How does a protein grip a surface where greasy side chains lie among charged and polar ones? The site considered here, on a bacterial KilA-N DNA-binding domain-containing protein, is largely helical and mixes isoleucine, methionine and valine with glutamate, arginine and serine. A binder has to cover the nonpolar parts without leaving polar groups stripped of water and short of partners. Everything said here about binding comes from computed structures, and none of it is measured.

The target sequence is: MVNFLPIIENSIQSKILEIRGQRVMLDRDLAMMYGVPTKRLNEQVRRNKGRFPEDFMFRLTKKEKNEVVAICDHLRDLKYSYQNPYVFTEQGVATLSSVLKSEKGIC

The starting binder is a nanobody: EVQLVESGGGLVQTGDSLRLSCAASGSSSILLLMAWFRQAPGKQRELVARVLINGNADYADFAKVRFTISRDTAKQTVYLQMSSLRPEDTAVYYCAVYTMRGSYWGQGTQVTVSS

The two are predicted to dock like this:
Amino acid sequence: MVNFLPIIENSIQSKILEIRGQRVMLDRDLAMMYGVPTKRLNEQVRRNKGRFPEDFMFRLTKKEKNEVVAICDHLRDLKYSYQNPYVFTEQGVATLSSVLKSEKGIC
Amino acid sequence: EVQLVESGGGLVQTGDSLRLSCAASGSSSILLLMAWFRQAPGKQRELVARVLINGNADYADFAKVRFTISRDTAKQTVYLQMSSLRPEDTAVYYCAVYTMRGSYWGQGTQVTVSS
């Protein structure tokens, strides 16, 4: 068996969650994909708050966090986190990509 | 809904170089990761290289020295520069992209390296 790539593919697919009937990704998973700390990602979102309405980004409830931790192995450490994470819908991810890459652009 | 078109394959001799290209079209989604895979006859498909949205790349051990992956985000295109090709690199090379809606695969481009 050569290098088995489903691990890398499964890592991406396992980071896509369904919450409130929508496909979303966690702030921490997106931060990893962009190569920035989660804190920096969240700071940029706060500075551009008007571009992230509720249908682009929302914070998980405690119940939702517990459900995600129960079914996603890569999120087991989130079980012990004090704060509930943000998640981003597909439109939120598109806006986030613009915000993080557009250090010179106007949003 | 994402369509991928690979190109650049062909028949070459040991020691030659090739550059594979894969253009993604028909997507309004962000391409979170783009990758090249290969599959030789009778073998399982294996990663060659992947590149994340931030430009960071990872390589399989066999590719680390001889192959370079890159992406052009404006053109939604990923490239694989292959050098010092060997007969064991003979395979169909597949482009893959990953979005929040799922993964998408190209039809593959044949690379054949003769002795």

Residues are numbered sequentially along each chain, without an antibody numbering scheme. All mutations are in the nanobody, whose three binding loops are CDR1, CDR2 and CDR3. Each design is made from, and compared with, the best one so far, called the baseline.

What happens when isoleucine 30 to aspartate, in CDR1, is combined with leucine 52 to glycine, in CDR2? Predicted binding is greatly reduced. In the baseline, Ile30 rests on the target's helical residues Val93, Ala94 and Ser97, and Leu52 on its Met33. The mutant has no reliable pose. A charge against a mostly nonpolar patch and the removal of a side chain could both be costly.

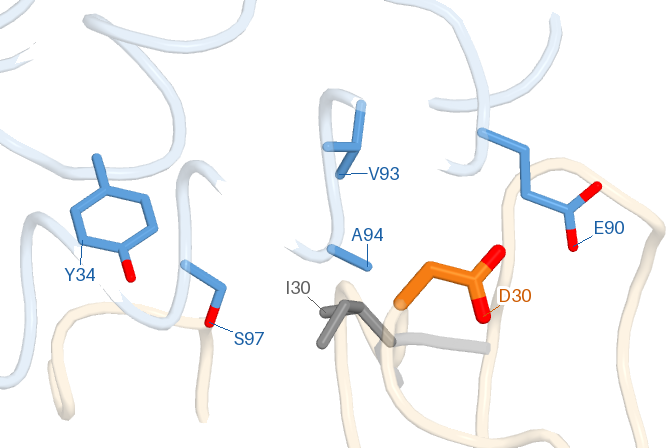
Isoleucine 30 to aspartate near the target's Val93, Ala94 and Ser97, with the old side chain gray, the new one orange and target residues blue. The close-ups each come from a single predicted structure, whose polar contacts are dashed; the description keeps to bonds found in a majority of the models.

How does CDR3 respond to threonine 99 to glutamate and arginine 101 to aspartate? This design scores far below the baseline and cannot be placed with confidence. Thr99 only grazes the target's Ile16, but Arg101 forms a salt bridge with its Glu90. Replacing that attraction with two negative charges probably invites repulsion.

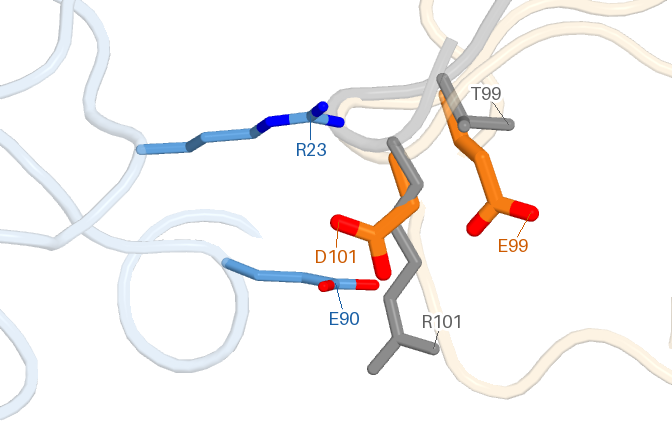
Arginine 101 to aspartate and threonine 99 to glutamate, with the target's Arg23 and Glu90.

What about serine 29 to aspartate, in CDR1, with leucine 52 to asparagine? Predicted affinity decreases sharply, and the pose becomes uncertain. Ser29 hydrogen-bonds to the target's Glu90, whereas aspartate would normally repel it. Asparagine resembles leucine in size but offers the target's Met33 a polar amide. Either mismatch could be responsible.

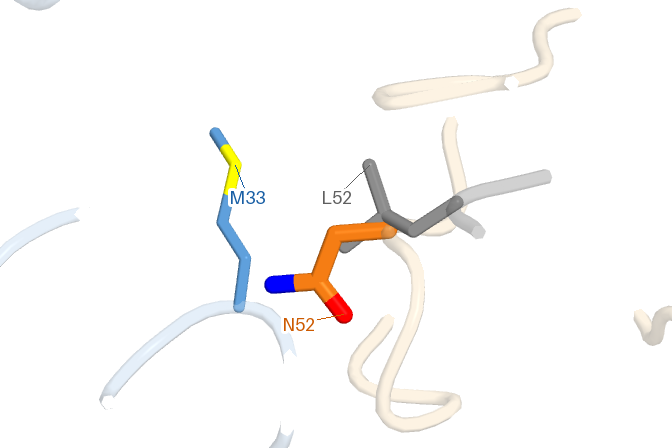
Leucine 52 to asparagine beside the target's Met33.

Where do leucine 32 to glycine, in CDR1, and serine 103 to aspartate, in CDR3, leave the design? The pair is predicted to be very damaging. Leu32 leans on Met25 in a target strand, while Ser103 hardly reaches the target's Gln13. Glycine removes that packing and may loosen the loop, though no dependable pose is available to confirm this.

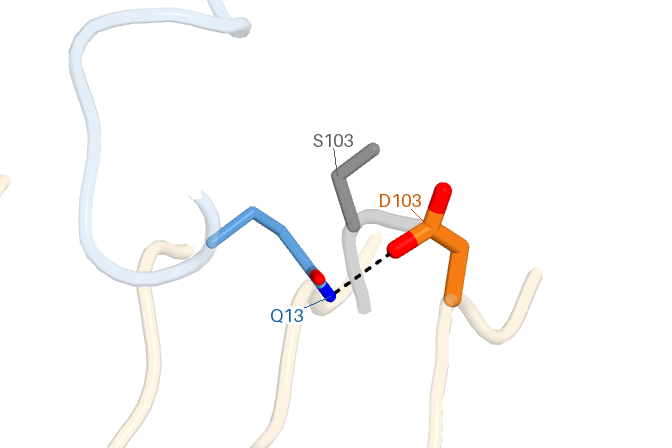
Serine 103 to aspartate near the target's Gln13.

Suppose CDR2 takes leucine 52 to tryptophan and isoleucine 53 to aspartate: what follows? Predicted binding is reduced. Both original residues touch the target's Met33, and Ile53 also touches its Tyr34. The new binding mode is unresolved, but a bulky ring may crowd this patch, and a carboxylate is a poor substitute for hydrocarbon.

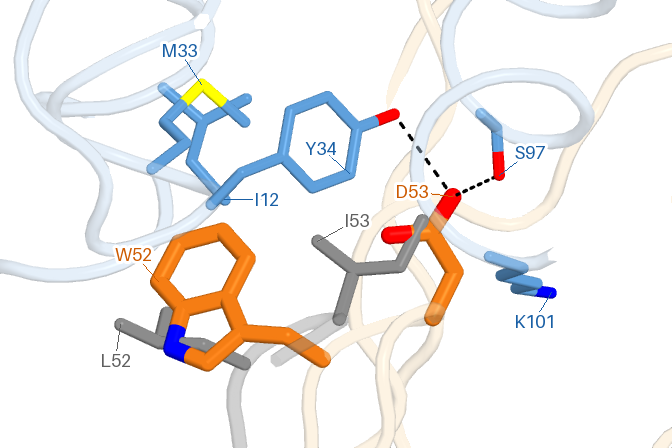
Isoleucine 53 to aspartate and leucine 52 to tryptophan, with target residues including Met33 and Tyr34.

What is the effect of leucine 52 to arginine together with glycine 102 to arginine, in CDR3? The result scores far below the baseline, with no trustworthy pose. One charge replaces the leucine facing the target's Met33. The other replaces a glycine that just brushes its Gln13, and whose flexibility may matter to the loop.

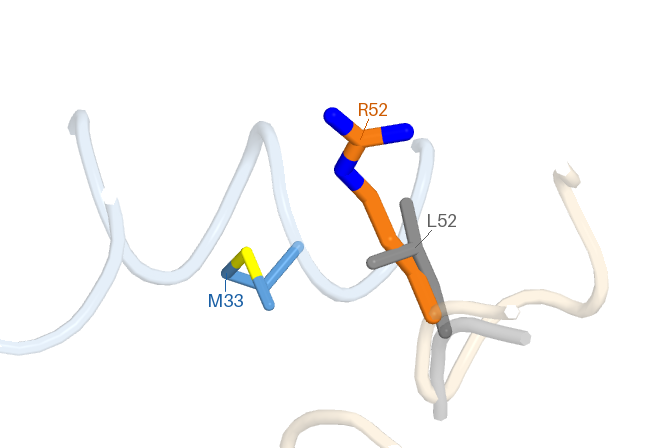
Leucine 52 to arginine next to the target's Met33.

How do tyrosine 98 to arginine and methionine 100 to asparagine, both in CDR3, fare? They are predicted to be severely harmful. Tyr98 lies against the target's Glu9 and Ile12. Met100 reaches widely, across the target's Arg23, Val24, Met25, Thr89, Glu90 and Val93. A short, polar asparagine seems unlikely to fill that space, although the mutant's own contacts cannot be established.

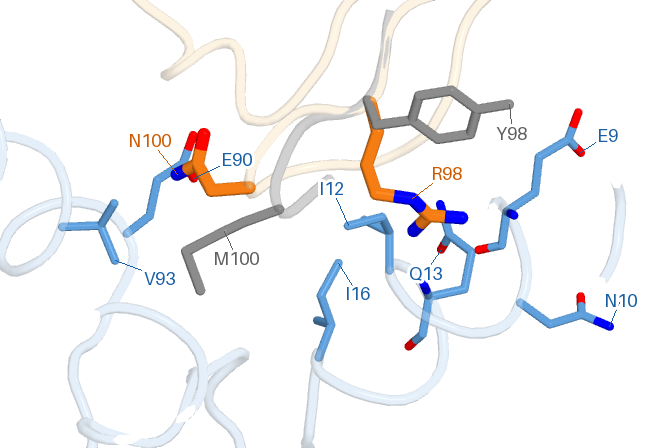
Methionine 100 to asparagine and tyrosine 98 to arginine, overlaid on the earlier design's pose, with target residues including Glu9, Ile12, Glu90 and Val93.

What comes of leucine 52 to methionine with tyrosine 98 to tryptophan? Predicted binding is essentially unchanged. Met52 still meets the target's Met33, and Trp98 covers its Glu9 and Ile12 as tyrosine does. Each mutation keeps the chemical class, aliphatic or aromatic, which may explain the tolerance. The starting design remains the baseline.

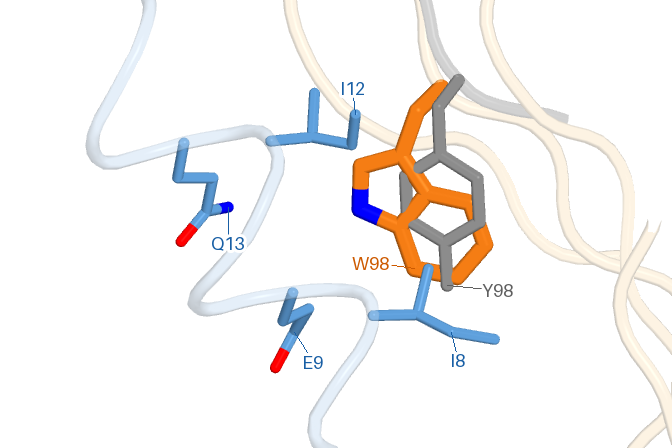
Tyrosine 98 to tryptophan among the target's Ile8, Glu9, Ile12 and Gln13.

And isoleucine 30 to proline with methionine 100 to threonine? Predicted affinity decreases steeply, and no convincing pose emerges. Both original residues bear on the target's Val93 and its neighbours. Proline constrains the backbone, while threonine lacks the reach of methionine, so this region may lose support from both loops at once.

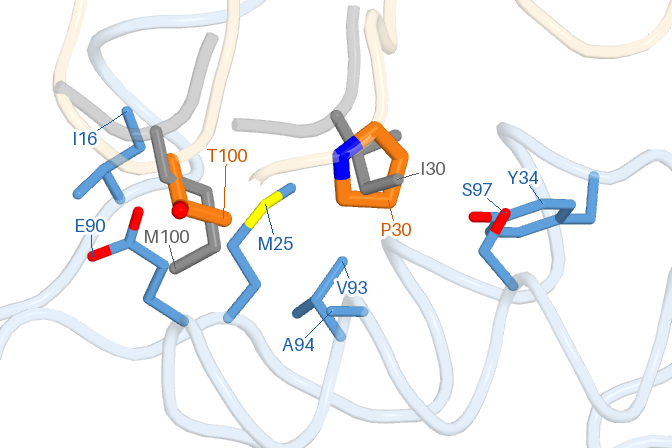
Methionine 100 to threonine and isoleucine 30 to proline, with target residues including Met25, Glu90, Val93 and Ala94.

What do leucine 32 to histidine and serine 103 to alanine do? Predicted binding is much reduced, and the placement is again unreliable. Ser103 has little contact with the target to lose, so suspicion falls on the polar ring replacing leucine against the target's Met25. Still, both designs that alter Leu32 also alter Ser103, so their roles cannot be separated.

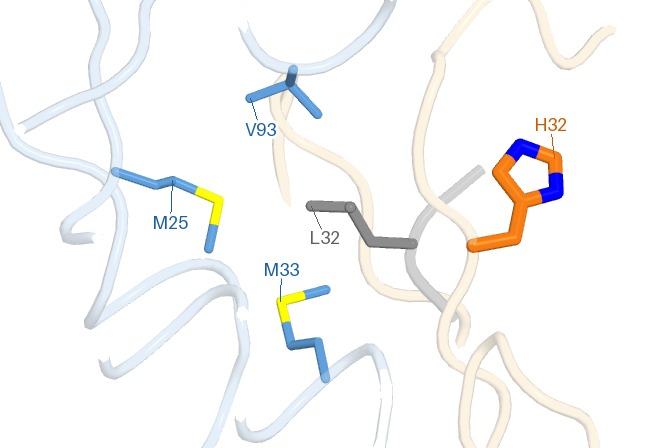
Leucine 32 to histidine near the target's Met25, Met33 and Val93.

How does isoleucine 30 to valine with tyrosine 98 to leucine compare? Predicted binding is improved. Val30 keeps the target's Val93 and Ala94 but lets go of Ser97, and Leu98 keeps its Ile12 but leaves Glu9. The pose shifts: the backbone of Arg101 gains a hydrogen bond to the target's Arg23, while Met100 loses the target's Thr89. The smaller side chains may let the nanobody settle more closely on nonpolar partners. Both mutations enter the baseline.

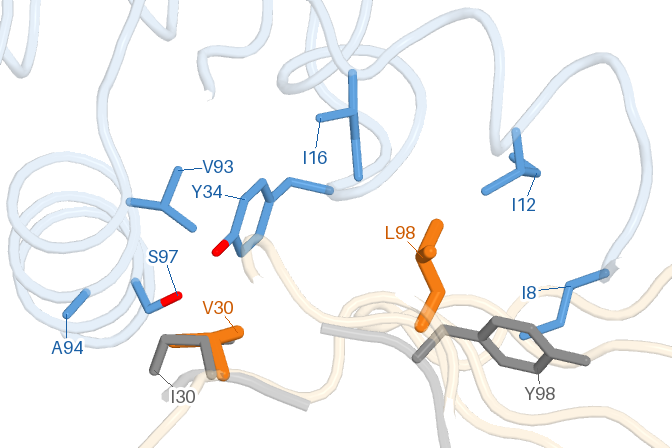
Isoleucine 30 to valine and tyrosine 98 to leucine, with target residues including Ile12, Val93, Ala94 and Ser97.

What results from alanine 96 to isoleucine and leucine 98 to phenylalanine in CDR3? The design scores below the new baseline. Ala96 touches the target's Ile8, yet the larger Ile96 makes no lasting contact. Phe98 spreads over the target's Ile8, Glu9 and Ile12, and hydrogen bonds appear from the Met100 backbone to its Arg23 and from Ser103 to its Glu9. Leu52, however, leaves the target's Met33. Added contacts evidently do not guarantee a better prediction.

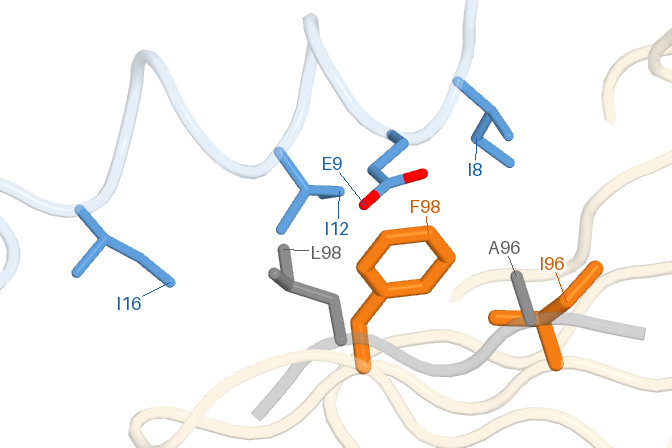
Leucine 98 to phenylalanine and alanine 96 to isoleucine, with the target's Ile8, Glu9, Ile12 and Ile16.

What if isoleucine 53 to leucine accompanies leucine 98 to tyrosine? Predicted affinity decreases. Leu53 holds the target's Tyr34 but loses Met33, and Tyr98 touches its Glu9, Ile12 and Gln13. As the pose moves, Asn54 trades a backbone-to-backbone hydrogen bond with the target's Met33 for a bond to the Tyr34 backbone, and Arg101 loses its bond to the target's Arg23. Side-chain branching may matter at position 53, though the restored tyrosine could also be responsible.

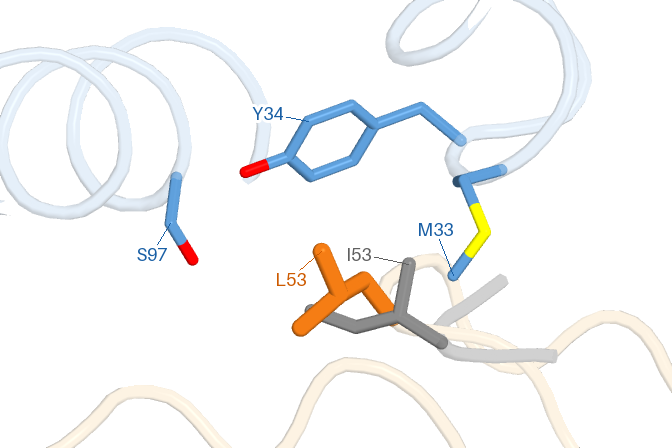
Isoleucine 53 to leucine beside the target's Met33, Tyr34 and Ser97.

How about asparagine 54 to valine, in CDR2, with arginine 101 to histidine? This combination is predicted to be harmful. Asn54 sits against the target's Met33, Tyr34 and Gly35, with a backbone bond to Met33, whereas Val54 retains only Tyr34. His101 hydrogen-bonds to the target's Glu90 but gives up the salt bridge. Met100 picks up contacts, apparently too little to offset the weaker polar anchoring of both loops.

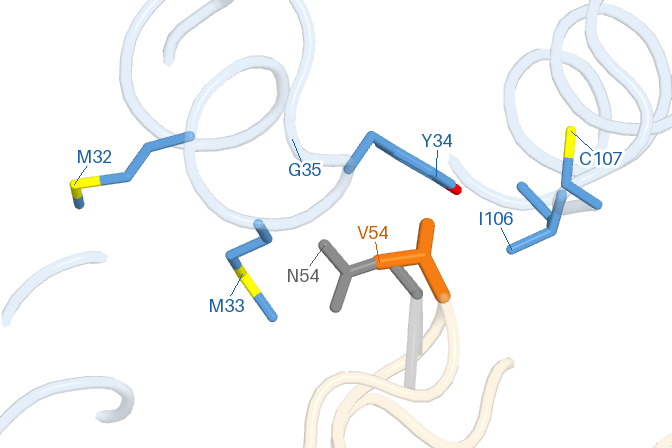
Asparagine 54 to valine, with target residues including Met32, Met33, Tyr34 and Gly35.

What is the outcome of asparagine 54 to methionine with leucine 98 to arginine? Predicted binding is reduced. Like valine, Met54 keeps only the target's Tyr34 and loses the backbone bond, suggesting that asparagine helps position this turn. Arg98 lies along the target's Ile12 and Gln13. Meanwhile Arg101 loses its hydrogen bond to the target's Arg23, and their positive charges come close together.

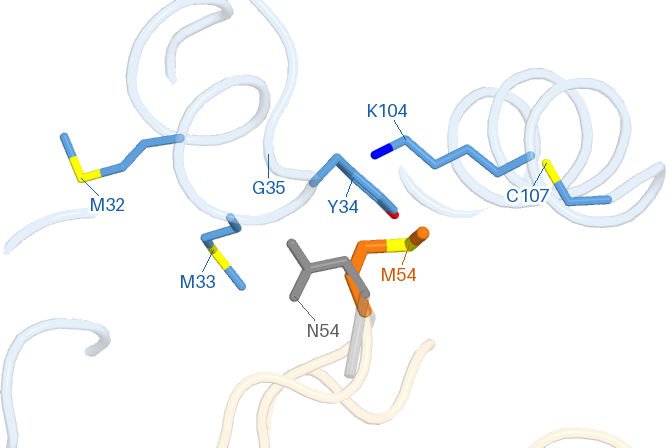
Asparagine 54 to methionine, with target residues including Met32, Met33, Tyr34 and Gly35.

Where does valine 30 to proline with leucine 98 to valine land? It scores below the baseline. Pro30 still touches the target's Val93 and Ala94, and Val98 its Ile12. Elsewhere, the nanobody's Leu33 loses the target's Ile8, while Met100 and Ser103 gain hydrogen bonds. These contacts do not clearly explain the decline.

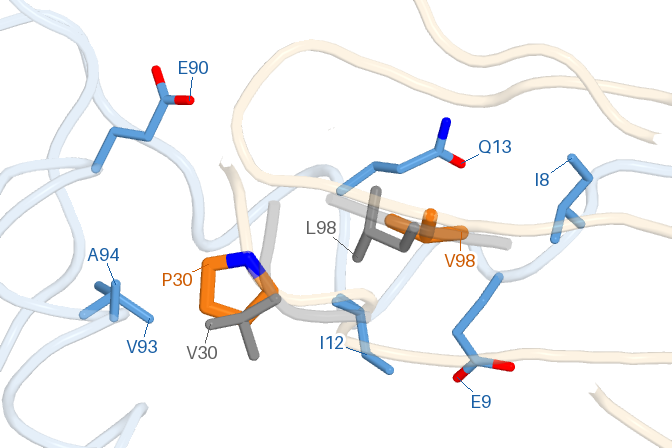
Valine 30 to proline and leucine 98 to valine, with target residues including Ile8, Ile12, Val93 and Ala94.

What changes with aspartate 58 to alanine, in CDR2, and leucine 98 to tryptophan? Predicted affinity increases. Asp58 has no persistent target contact, and Ala58 only skims the target's Ile7. Trp98 spans its Ile8 as well as Ile12. In the shifted pose, Leu32 reaches the target's Ile12 and Arg50 its Ile8 and Ser11, although Leu52 leaves Met33. Better coverage of this nonpolar stretch is a plausible cause, but tryptophan brings no gain in its earlier pairing, so removing the charge or having Val30 may matter too. Both mutations join the baseline.

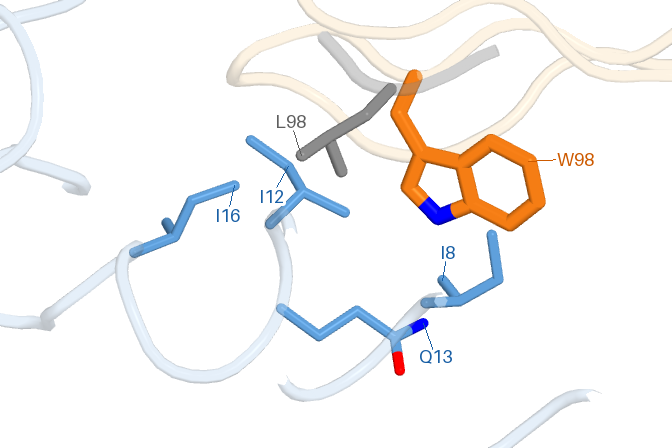
Leucine 98 to tryptophan among the target's Ile8, Ile12, Gln13 and Ile16.

What do isoleucine 53 to methionine and methionine 100 to threonine bring? They are predicted to be highly damaging, and the pose is no longer credible. Ile53 covers the target's Met33 and Tyr34, and Met100 bridges from its Val24 and Met25 to Thr89, Glu90 and Val93. Every design that shortens Met100 falls far behind, which points to that position, though it is never mutated alone.

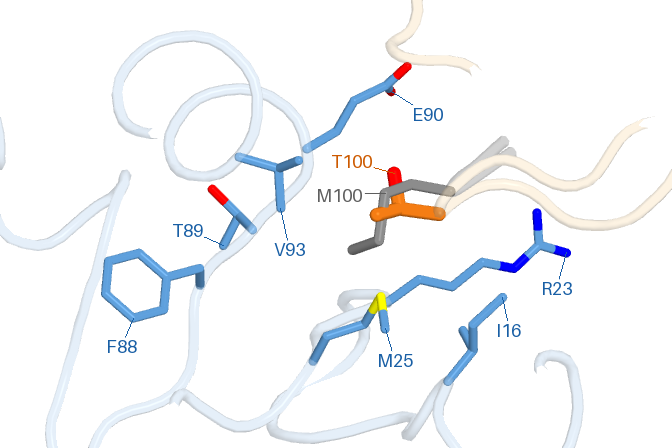
Methionine 100 to threonine, with target residues including Met25, Thr89, Glu90 and Val93.

The best design overall carries isoleucine 30 to valine, aspartate 58 to alanine and tyrosine 98 to tryptophan. It scores far above the start, with moderate confidence in its predicted interface.

Its sequence is: EVQLVESGGGLVQTGDSLRLSCAASGSSSVLLLMAWFRQAPGKQRELVARVLINGNAAYADFAKVRFTISRDTAKQTVYLQMSSLRPEDTAVYYCAVWTMRGSYWGQGTQVTVSS

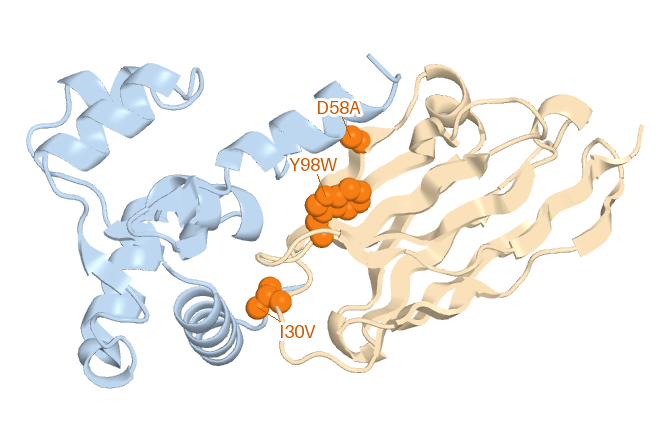
The final complex, with the target pale blue, the nanobody pale orange and side chains that differ from the start as orange spheres.

What, then, does this target want? The predictions favor broad nonpolar coverage of its Phe4, Ile7, Ile8 and Ile12, supplied by the nanobody's Leu32, Leu33, Trp98 and the framework residues Phe37 and Leu47. They favor a long, flexible hydrophobe at position 100, reaching from the target's Met25 to Val93, a compact branched one at 30 against its Val93 and Ala94, and isoleucine at 53 against its Met33 and Tyr34. Leucine or methionine suits position 52, and alanine is compatible with 58.

Around that packing, the predictions favor specific polar partners: Ser29 and Arg101 for the target's Glu90, Asn54 for the backbone of its Met32 and Met33, and Arg50 for its Ser11. They disfavor acidic residues near Glu90, charges or glycine in place of packing hydrophobes, proline at 30, hydrophobes at 54 and short polar side chains at 100. Since every design changes two residues together, these preferences are inferences from patterns across pairs.